# Fitting a nanobody to an acidic face of MutT

An oily patch ringed with charges poses an awkward problem for a binder. The nonpolar side chains offer a surface to cover, but covering it can strip water from the charged groups nearby, which then need new partners. The site considered here, on the 8-oxo-dGTP diphosphatase MutT from Natroniella, is of this kind: phenylalanines and a tyrosine lie on β-strands, with several acidic residues and a few basic ones around them.

All structures and outcomes described here were predicted by computer, and none was tested in the laboratory.

Target sequence: MIDVVAAVMVNEARQVFIAQRNKPQELAGMWEFPGGKIEEGESPKESLIREIKEELGVEIKITRFITESIYQYNFSKVRIFAYLAELSSGEIEVKEHNAASWVDLAELNNYQFVPADVEIVDQIKEELN

Starting nanobody sequence: QVQLVESGGGLAKPGGSLRLSCVATGTISNIIMMGWYRQAPGKDRELVAEIYFNGAKDYADSVKGRFTISRDDAKNAVYLQMSDLKSEDTAVYYCNIVVVKKTSGGSKTRSYWGQGTRVTVSS

In silico complex, binder last:
Amino acid sequence: MIDVVAAVMVNEARQVFIAQRNKPQELAGMWEFPGGKIEEGESPKESLIREIKEELGVEIKITRFITESIYQYNFSKVRIFAYLAELSSGEIEVKEHNAASWVDLAELNNYQFVPADVEIVDQIKEELN
Amino acid sequence: QVQLVESGGGLAKPGGSLRLSCVATGTISNIIMMGWYRQAPGKDRELVAEIYFNGAKDYADSVKGRFTISRDDAKNAVYLQMSDLKSEDTAVYYCNIVVVKKTSGGSKTRSYWGQGTRVTVSS
């Protein structure tokens, strides 16, 4: 089982940041919350700050834990720890993802999320409305 | 029904030591994080230390090198060893445990808090 962190970044307009997976990754074309694997010896918060800096080139402030999502894919079993976060400095640079967008909560249903992130979508719609 | 029972607070002199304990009663599983917060008179509650499911720990800068957080998963307990105590460590200390419970409608996060244990550091 692979331990992963994900950031639900919220802006001043109460929109959430989502990103589209790119080739050659598994599930290319599907949408996700940015994040990555927790490395040996990292706390979840340390891991998330590092991953967001690497992927988006920005600093974030983590505000709270949202939920855990466990999903069994054919290629791996993942456990995602999702955190609510805010952009603290920098301008987002989409380095690896195919596309990215700030979207309203009501618009989330228009995007095909990777299965592991569906529970995160459901949770934030309950908590942020 | 989960309750957190805190103990170990009291009076210490500067440079002294105290060990705080927090034990969860009832059925509890899938602990994501356990931690200690404190609130001094006239101040906001602040983080002191956290310990995560993977054993990683975070400390407030003001306590690094002096305080150590640990856990006993068999007892659902979290501990705070406080050493080299200072007057600014005077506060009510609160235990926090965060869990995820599986339900028929998905996962739900639960946050449990203790009633607090007072620590006073004075000459």

Residues are numbered sequentially along each chain, without an antibody numbering scheme.

The starting nanobody used all three of its binding loops. In CDR1, Asn30 hydrogen-bonded to the target's Glu68, and Ile32 lay against the target's Phe65 and Phe81. CDR2 covered the target's stretch from Glu42 to Glu46, where a loop enters a helix. CDR3 ran along the strand bearing the target's Phe65 and reached its Glu119. A script chose the edits, and each variant was built from the running best and compared with it.

## 1. Tyr52 and Phe53

Changing tyrosine 52 to proline and phenylalanine 53 to valine, both in CDR2, gave a variant that ranked lower. Tyr52 had rested on the target's Ser43 and Pro44, and Phe53 on its Asp3 and Phe81. The variant could not be placed reliably, so its contacts were unknown. Losing both rings probably reduced the covered surface, and proline may have distorted the loop, but these effects could not be separated. The starting design remained the running best.

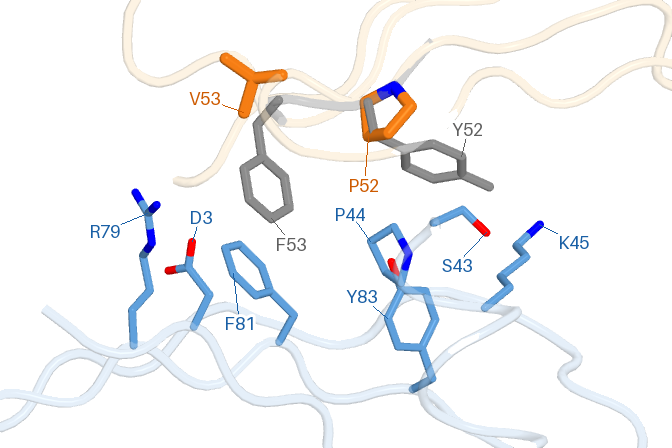
Tyrosine 52 to proline and phenylalanine 53 to valine, overlaid on the earlier pose near the target's Pro44 and Phe81, with old side chains gray, new ones orange and target residues blue. Here and below, any dashes link polar atoms that lie close in one sampled model; only those that persist from model to model count as bonds in the text.

## 2. Phe53 and Asn54

Predicted binding was weaker with phenylalanine 53 to tryptophan and asparagine 54 to glutamine, and neither edit was kept. Phe53 had met the target's Asp3 and Phe81, while Asn54 had hydrogen-bonded to the backbone of the target's Glu42. No dependable pose emerged. Both edits preserved the general chemistry while adding size, so a larger ring or a longer amide may have fitted this part of CDR2 poorly.

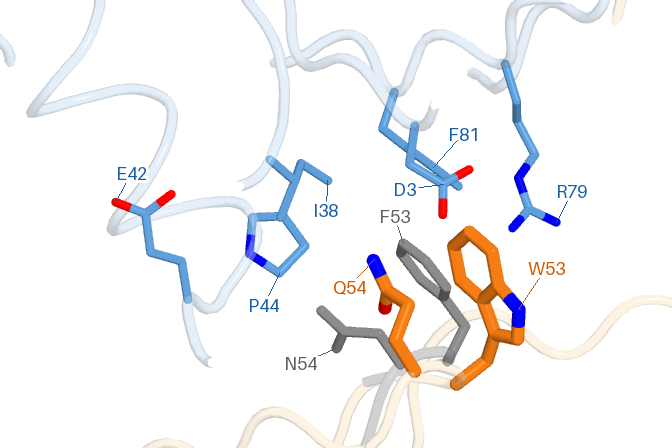
Phenylalanine 53 to tryptophan and asparagine 54 to glutamine, overlaid on the earlier pose near the target's Glu42 and Phe81.

## 3. Lys102

The CDR3 edit lysine 102 to arginine was predicted to strengthen binding. The lysine had only grazed the target's Glu68 and Ile70. Arginine formed salt bridges with the target's Glu68 and Glu119 and a hydrogen bond to the Glu68 backbone. Elsewhere, the nanobody's Tyr52 gained contact with the target's Lys45.

Both residues are positive, but arginine's flat guanidinium group can donate hydrogen bonds in several directions, which probably suited a spot between acidic side chains. This variant became the running best.

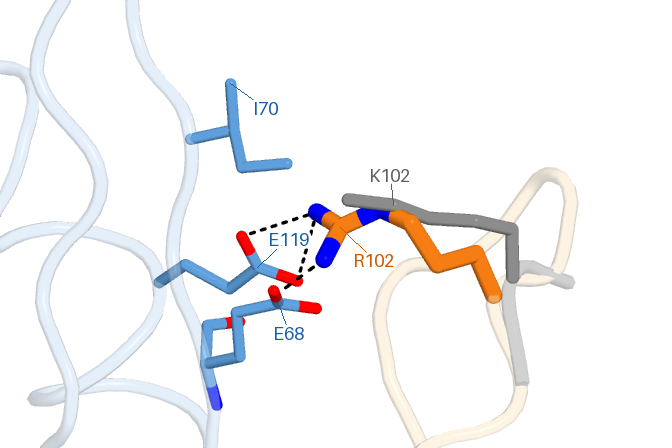
Lysine 102 to arginine, with the target's Glu68, Ile70 and Glu119.

## 4. Asn30

With asparagine 30 to arginine in CDR1, the predicted effect was negative. Asparagine's hydrogen bond to the target's Glu68 became a salt bridge, but the new positive charge also sat near the target's Arg79. Meanwhile, the nanobody's Arg102 lost its salt bridge and backbone hydrogen bond to Glu68, and its Ile32 lost contact with the target's Phe81.

The two nanobody arginines may have competed for the same glutamate. A new salt bridge has to be weighed against the contacts it displaces, and Asn30 was retained.

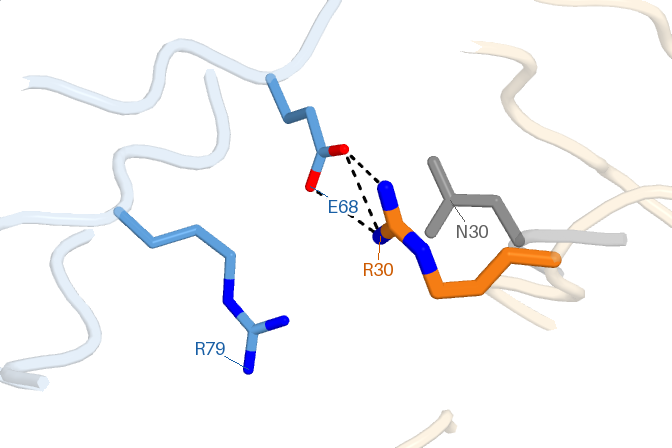
Asparagine 30 to arginine, with the target's Glu68 and Arg79.

## 5. Tyr52 and Asp58

A variant combining tyrosine 52 to phenylalanine with aspartate 58 to glutamate, both in CDR2, ranked higher. Phenylalanine kept tyrosine's contacts with the target's Ser43, Pro44 and Lys45, suggesting that the hydroxyl was dispensable. Glu58 preserved the hydrogen bond that Asp58 had by then formed with the target's Ser43, and the longer side chain also settled against that serine.

Position 58 still lay near the like charge of the target's Glu46, and the nanobody's Arg102 lost its salt bridge to the target's Glu68. Closer packing may have outweighed that loss, though neither edit could be credited alone. Both were carried forward.

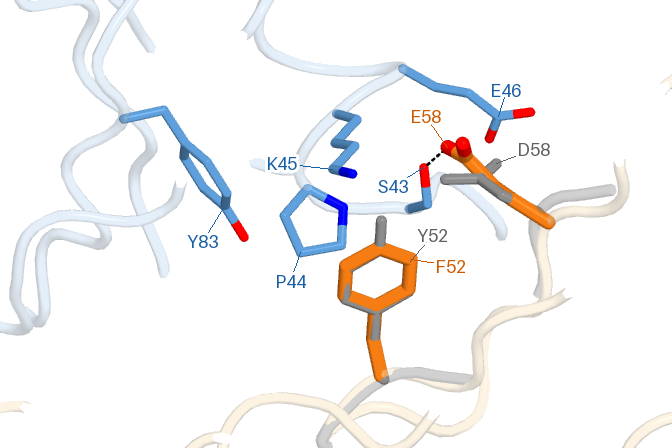
Tyrosine 52 to phenylalanine and aspartate 58 to glutamate, with the target's Ser43, Pro44, Lys45 and Glu46.

## 6. Phe52

Phenylalanine 52 to isoleucine was predicted to weaken binding greatly and was dropped. The ring had spanned the target's Ser43, Pro44 and Lys45, whereas the isoleucine variant had no trustworthy placement. Isoleucine is also hydrophobic, but it is smaller and branches close to the backbone. Aromatic faces often stack well against proline, so shape probably mattered here as well as oiliness.

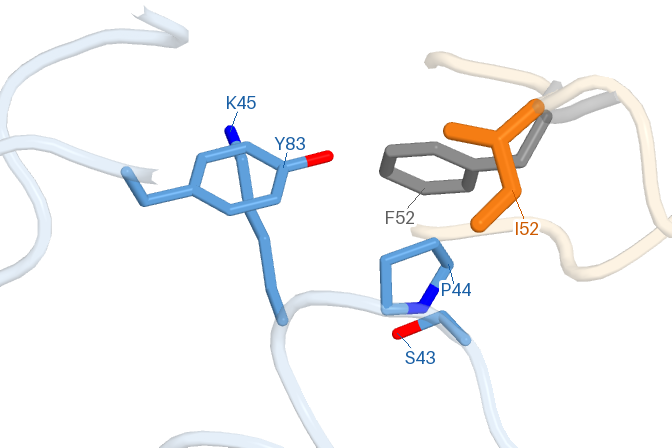
Phenylalanine 52 to isoleucine, overlaid on the earlier pose beside the target's Ser43, Pro44 and Lys45.

## 7. Ala56 and Ser107

Alanine 56 to asparagine in CDR2, together with serine 107 to glycine in CDR3, ranked far lower. Ala56 had sat against the target's Ser43. Ser107 had hydrogen-bonded to the target's Thr67, Glu119 and the backbone of Glu68.

The variant's position on the target was uncertain. Glycine lacks serine's hydroxyl and loosens a loop, while asparagine needs more room than alanine. Either could have been responsible, and both edits were discarded.

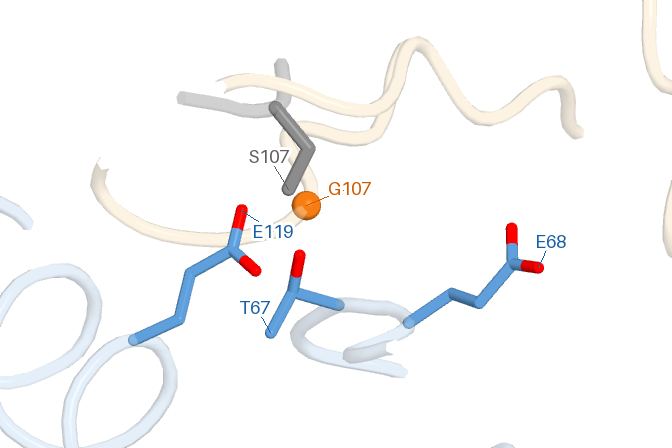
Serine 107 to glycine, overlaid on the earlier pose near the target's Thr67, Glu68 and Glu119.

## 8. Lys108

Lysine 108 to arginine, in CDR3, left predicted binding about the same. The lysine had only brushed the target's Glu126, and the arginine made no consistent contact with the target. The same substitution had found well-placed acidic partners at position 102, but here it apparently had none to hold on to. The running best kept its lysine.

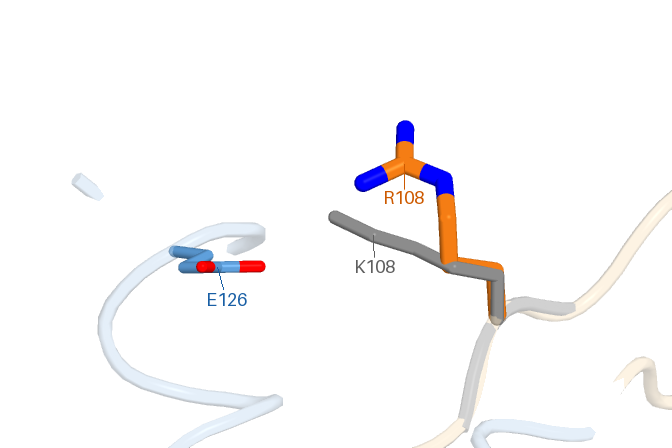
Lysine 108 to arginine, with the target's Glu126.

## 9. Glu50 and Asn54

Predicted binding was much weaker after glutamate 50 to aspartate and asparagine 54 to aspartate in CDR2. Glu50 had formed a salt bridge with the target's Lys45, and Asn54 had bonded to the backbone of the target's Glu42.

With no reliable pose, the cause could only be inferred. The shorter acid at 50 may have fallen short of the lysine. At 54, aspartate would lack the amide's hydrogen-bond donor and bring negative charge toward an acidic region. The pair was not kept.

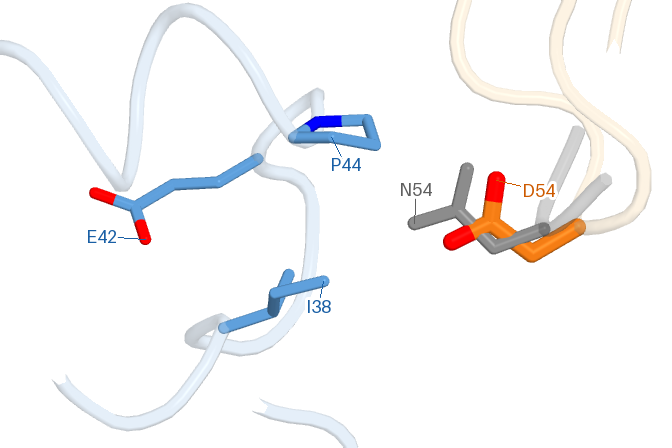
Asparagine 54 to aspartate, overlaid on the earlier pose near the target's Ile38, Glu42 and Pro44.

## 10. Gly106

The predicted effect of glycine 106 to histidine, in CDR3, was neutral. Both residues made only glancing contact with the target's Glu119. Accepting a whole ring with so little consequence suggested that this position lay at the rim of the interface, with room to spare. The running best was unchanged.

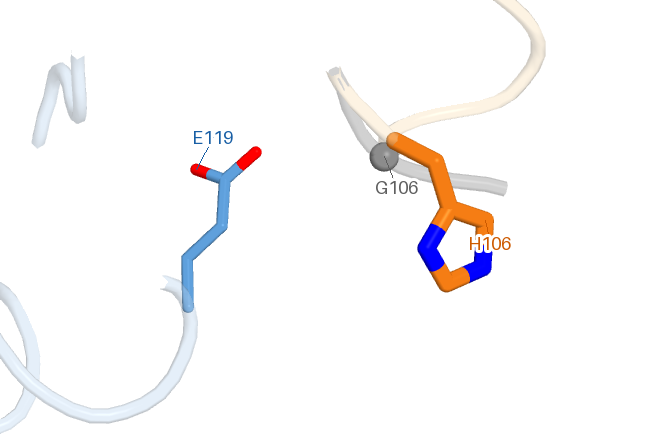
Glycine 106 to histidine, with the target's Glu119.

## 11. Val100

When valine 100 to tryptophan was tried in CDR3, the variant ranked far lower. Valine had nestled against the target's Phe65 and Glu68, and no convincing arrangement was found with tryptophan. A large ring can look attractive beside a phenylalanine, but this space was probably too tight for an indole. Val100 stayed.

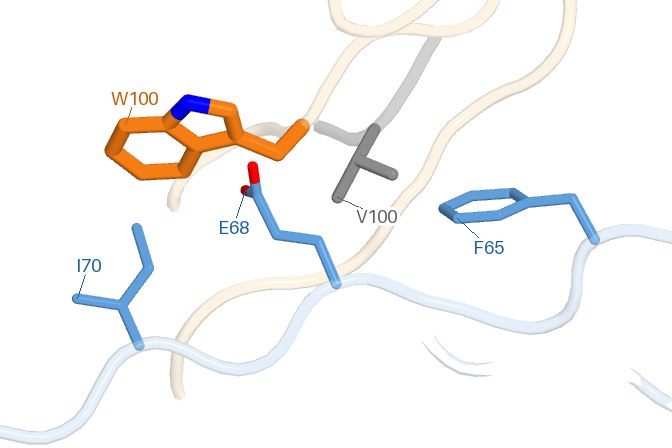
Valine 100 to tryptophan, with the target's Phe65, Glu68 and Ile70.

## 12. Ile32

Isoleucine 32 to leucine, in CDR1, had a strongly negative predicted effect and was set aside. Isoleucine had contacted the target's Phe65 and Phe81, while the leucine variant could not be positioned with confidence. The two residues have the same atoms and differ in where they branch. Isoleucine's shape may have fitted the rings or supported the loop better, although the contacts alone did not explain so large a loss.

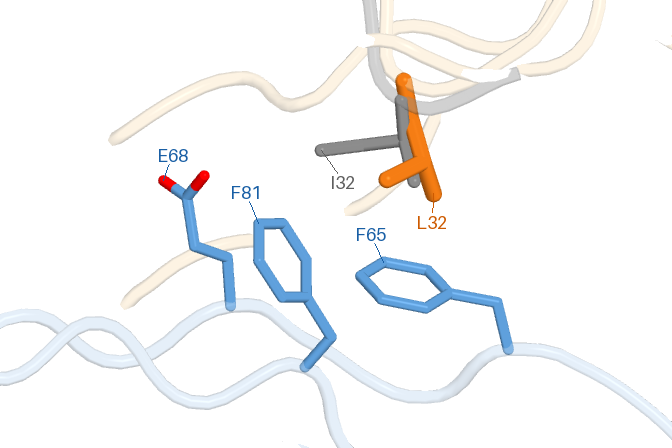
Isoleucine 32 to leucine, with the target's Phe65, Glu68 and Phe81.

## 13. Phe53

Phenylalanine 53 to leucine made predicted binding much weaker, so the running best stood. By this stage the CDR2 ring lay against the target's Pro44 and Phe81. The leucine variant yielded no dependable pose. Leucine kept the nonpolar character but lacked the flat face and reach that probably let phenylalanine link these parts of the target.

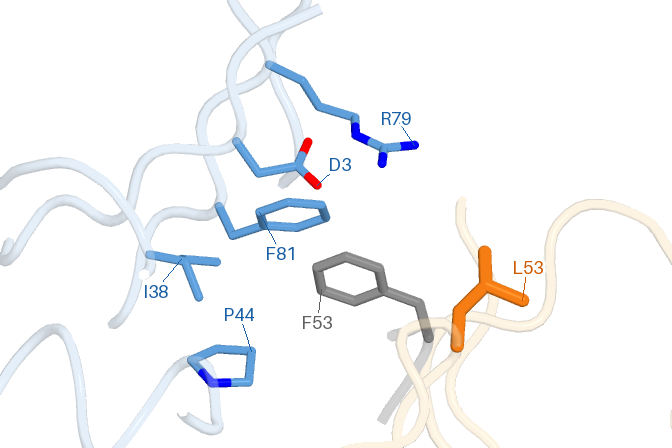
Phenylalanine 53 to leucine, overlaid on the earlier pose near the target's Pro44 and Phe81.

## 14. Asn54

The variant carrying asparagine 54 to glycine ranked far lower and was not pursued. The edit removed the CDR2 side chain that had bonded to the backbone of the target's Glu42, and the resulting complex was poorly defined. Glycine may also have made the loop too flexible. Unlike the earlier paired edits, this one isolated position 54, and it suggested that the short amide mattered in its own right.

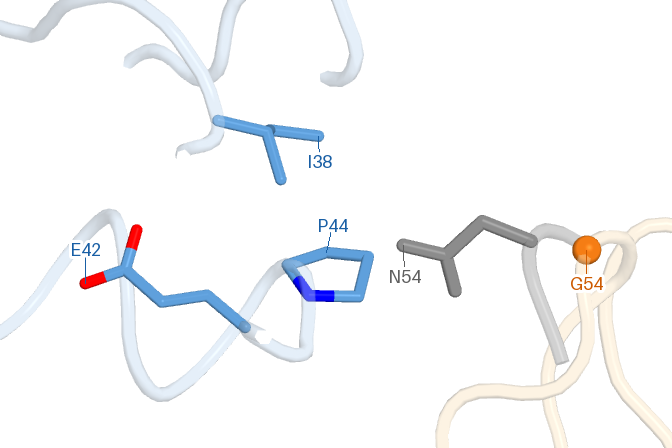
Asparagine 54 to glycine, overlaid on the earlier pose near the target's Ile38, Glu42 and Pro44.

## 15. Met33

For methionine 33 to glutamate, in CDR1, predicted binding was stronger. Methionine had made no lasting contact with the target, whereas glutamate formed a hydrogen bond with the target's Tyr83. A carboxylate is a good acceptor for a tyrosine hydroxyl, and this new bond probably explained the gain. Even on a largely acidic face, an added acid could suit its immediate neighbor. Glu33 joined the running best.

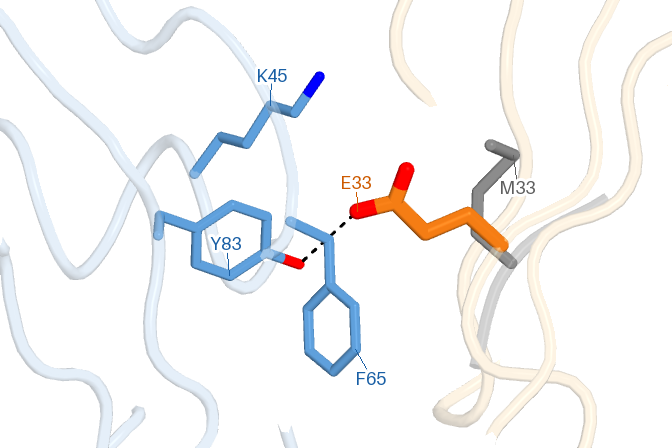
Methionine 33 to glutamate, with the target's Lys45, Phe65 and Tyr83.

## 16. Glu33 and Phe52

Together, glutamate 33 to leucine and phenylalanine 52 to tyrosine were predicted to weaken binding sharply. Glu33 had bonded to the target's Tyr83, and Phe52 had covered its Ser43, Pro44 and Lys45. The variant had no reliable placement.

Leucine cannot make glutamate's hydrogen bond. However, earlier designs had held their pose with a nonpolar methionine at 33 and tyrosine at 52, so the size of the drop was not readily explained. Neither edit was carried forward.

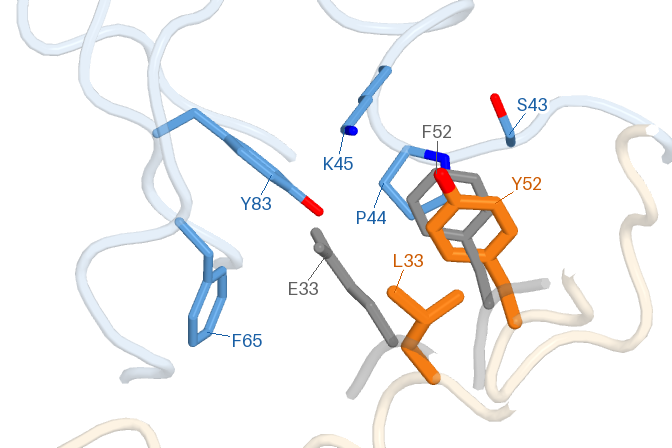
Glutamate 33 to leucine and phenylalanine 52 to tyrosine, with the target's Ser43, Pro44, Lys45 and Tyr83.

## 17. Phe52 and Phe53

Phenylalanine 52 to leucine, paired with phenylalanine 53 to isoleucine, ranked far lower. The nanobody shifted on the target. Leu52 kept contact with the target's Pro44 but traded Ser43 and Lys45 for Phe65 and Phe81. Ile53 still touched the target's Phe81 but no longer reached Pro44.

In the new pose, the nanobody's Glu50 left the target's Lys45 and bonded to Tyr83. Its Glu33 lost Tyr83 and lay against Phe65, while its Ile32 gained contact with Glu68 and its Asn30 lost the bond to that residue. The two rings had probably helped hold the polar contacts in register, and both were retained.

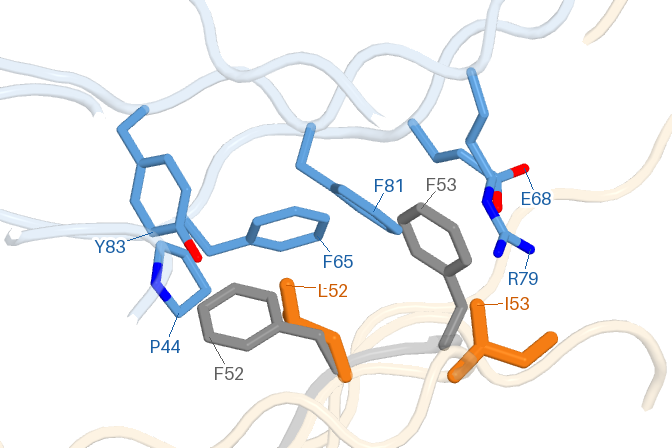
Phenylalanine 52 to leucine and phenylalanine 53 to isoleucine, with the old binder overlaid on the new pose near the target's Pro44, Phe65 and Phe81.

## 18. Ile32 and Glu33

Isoleucine 32 to aspartate and glutamate 33 to aspartate, both in CDR1, gave much weaker predicted binding and no credible pose. Ile32 had covered the target's Phe65 and Phe81, where a charged group would probably be costly to bury. The shorter acid at 33 may also have failed to reach the target's Tyr83. Their separate contributions were unknown, and both edits were dropped.

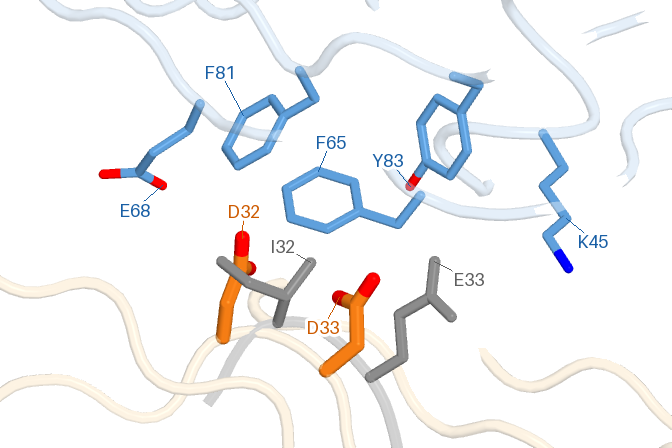
Isoleucine 32 to aspartate and glutamate 33 to aspartate, with the target's Phe65, Phe81 and Tyr83.

## The final design

The best design overall was variant 15, which combined lysine 102 to arginine, tyrosine 52 to phenylalanine, aspartate 58 to glutamate and methionine 33 to glutamate. It ranked far higher than the start, although its predicted interface was only moderately confident.

Final nanobody sequence: QVQLVESGGGLAKPGGSLRLSCVATGTISNIIEMGWYRQAPGKDRELVAEIFFNGAKEYADSVKGRFTISRDDAKNAVYLQMSDLKSEDTAVYYCNIVVVKRTSGGSKTRSYWGQGTRVTVSS

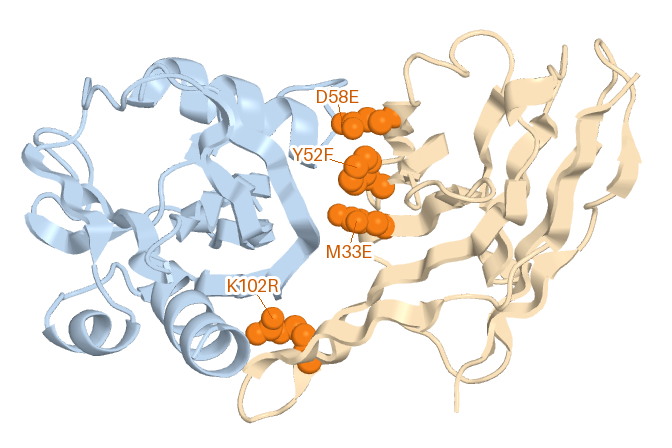
The final complex, with the target pale blue, the nanobody pale orange and the side chains that differ from the start shown as orange spheres.

## What this target wants from a binder

The predictions favored a closely fitted nonpolar center. The nanobody's Ile32, Val98, Val100 and Thr109 gathered around the target's Phe65, with Ile32 also reaching Phe81. Positions 32 and 100 did best with their original compact, β-branched side chains. Aromatic rings were favored at 52, over the target's Ser43 to Lys45, and at 53, against its Pro44 and Phe81. The best design had phenylalanine at both.

Around that center, the predictions favored polar groups matched to particular partners. These were arginine at 102 for the target's Glu119 and Glu68 backbone, glutamate at 33 for its Tyr83, and asparagines at 30 and 54 for its Glu68 and Glu42 backbone. Glu50 facing the target's Lys45, Ala56 and Glu58 beside its Ser43, and Ser107 bonding to its Thr67 and Glu68 backbone also belonged to the best design, though they were only varied alongside other edits.

The predictions argued against aliphatic replacements for the CDR2 rings, a bulky ring at 100, even a change of branching at 32, removal of the amide at 54, and an arginine at 30 near the target's Arg79. The edits tried at 106 and 108, on the fringe of the site, made little predicted difference.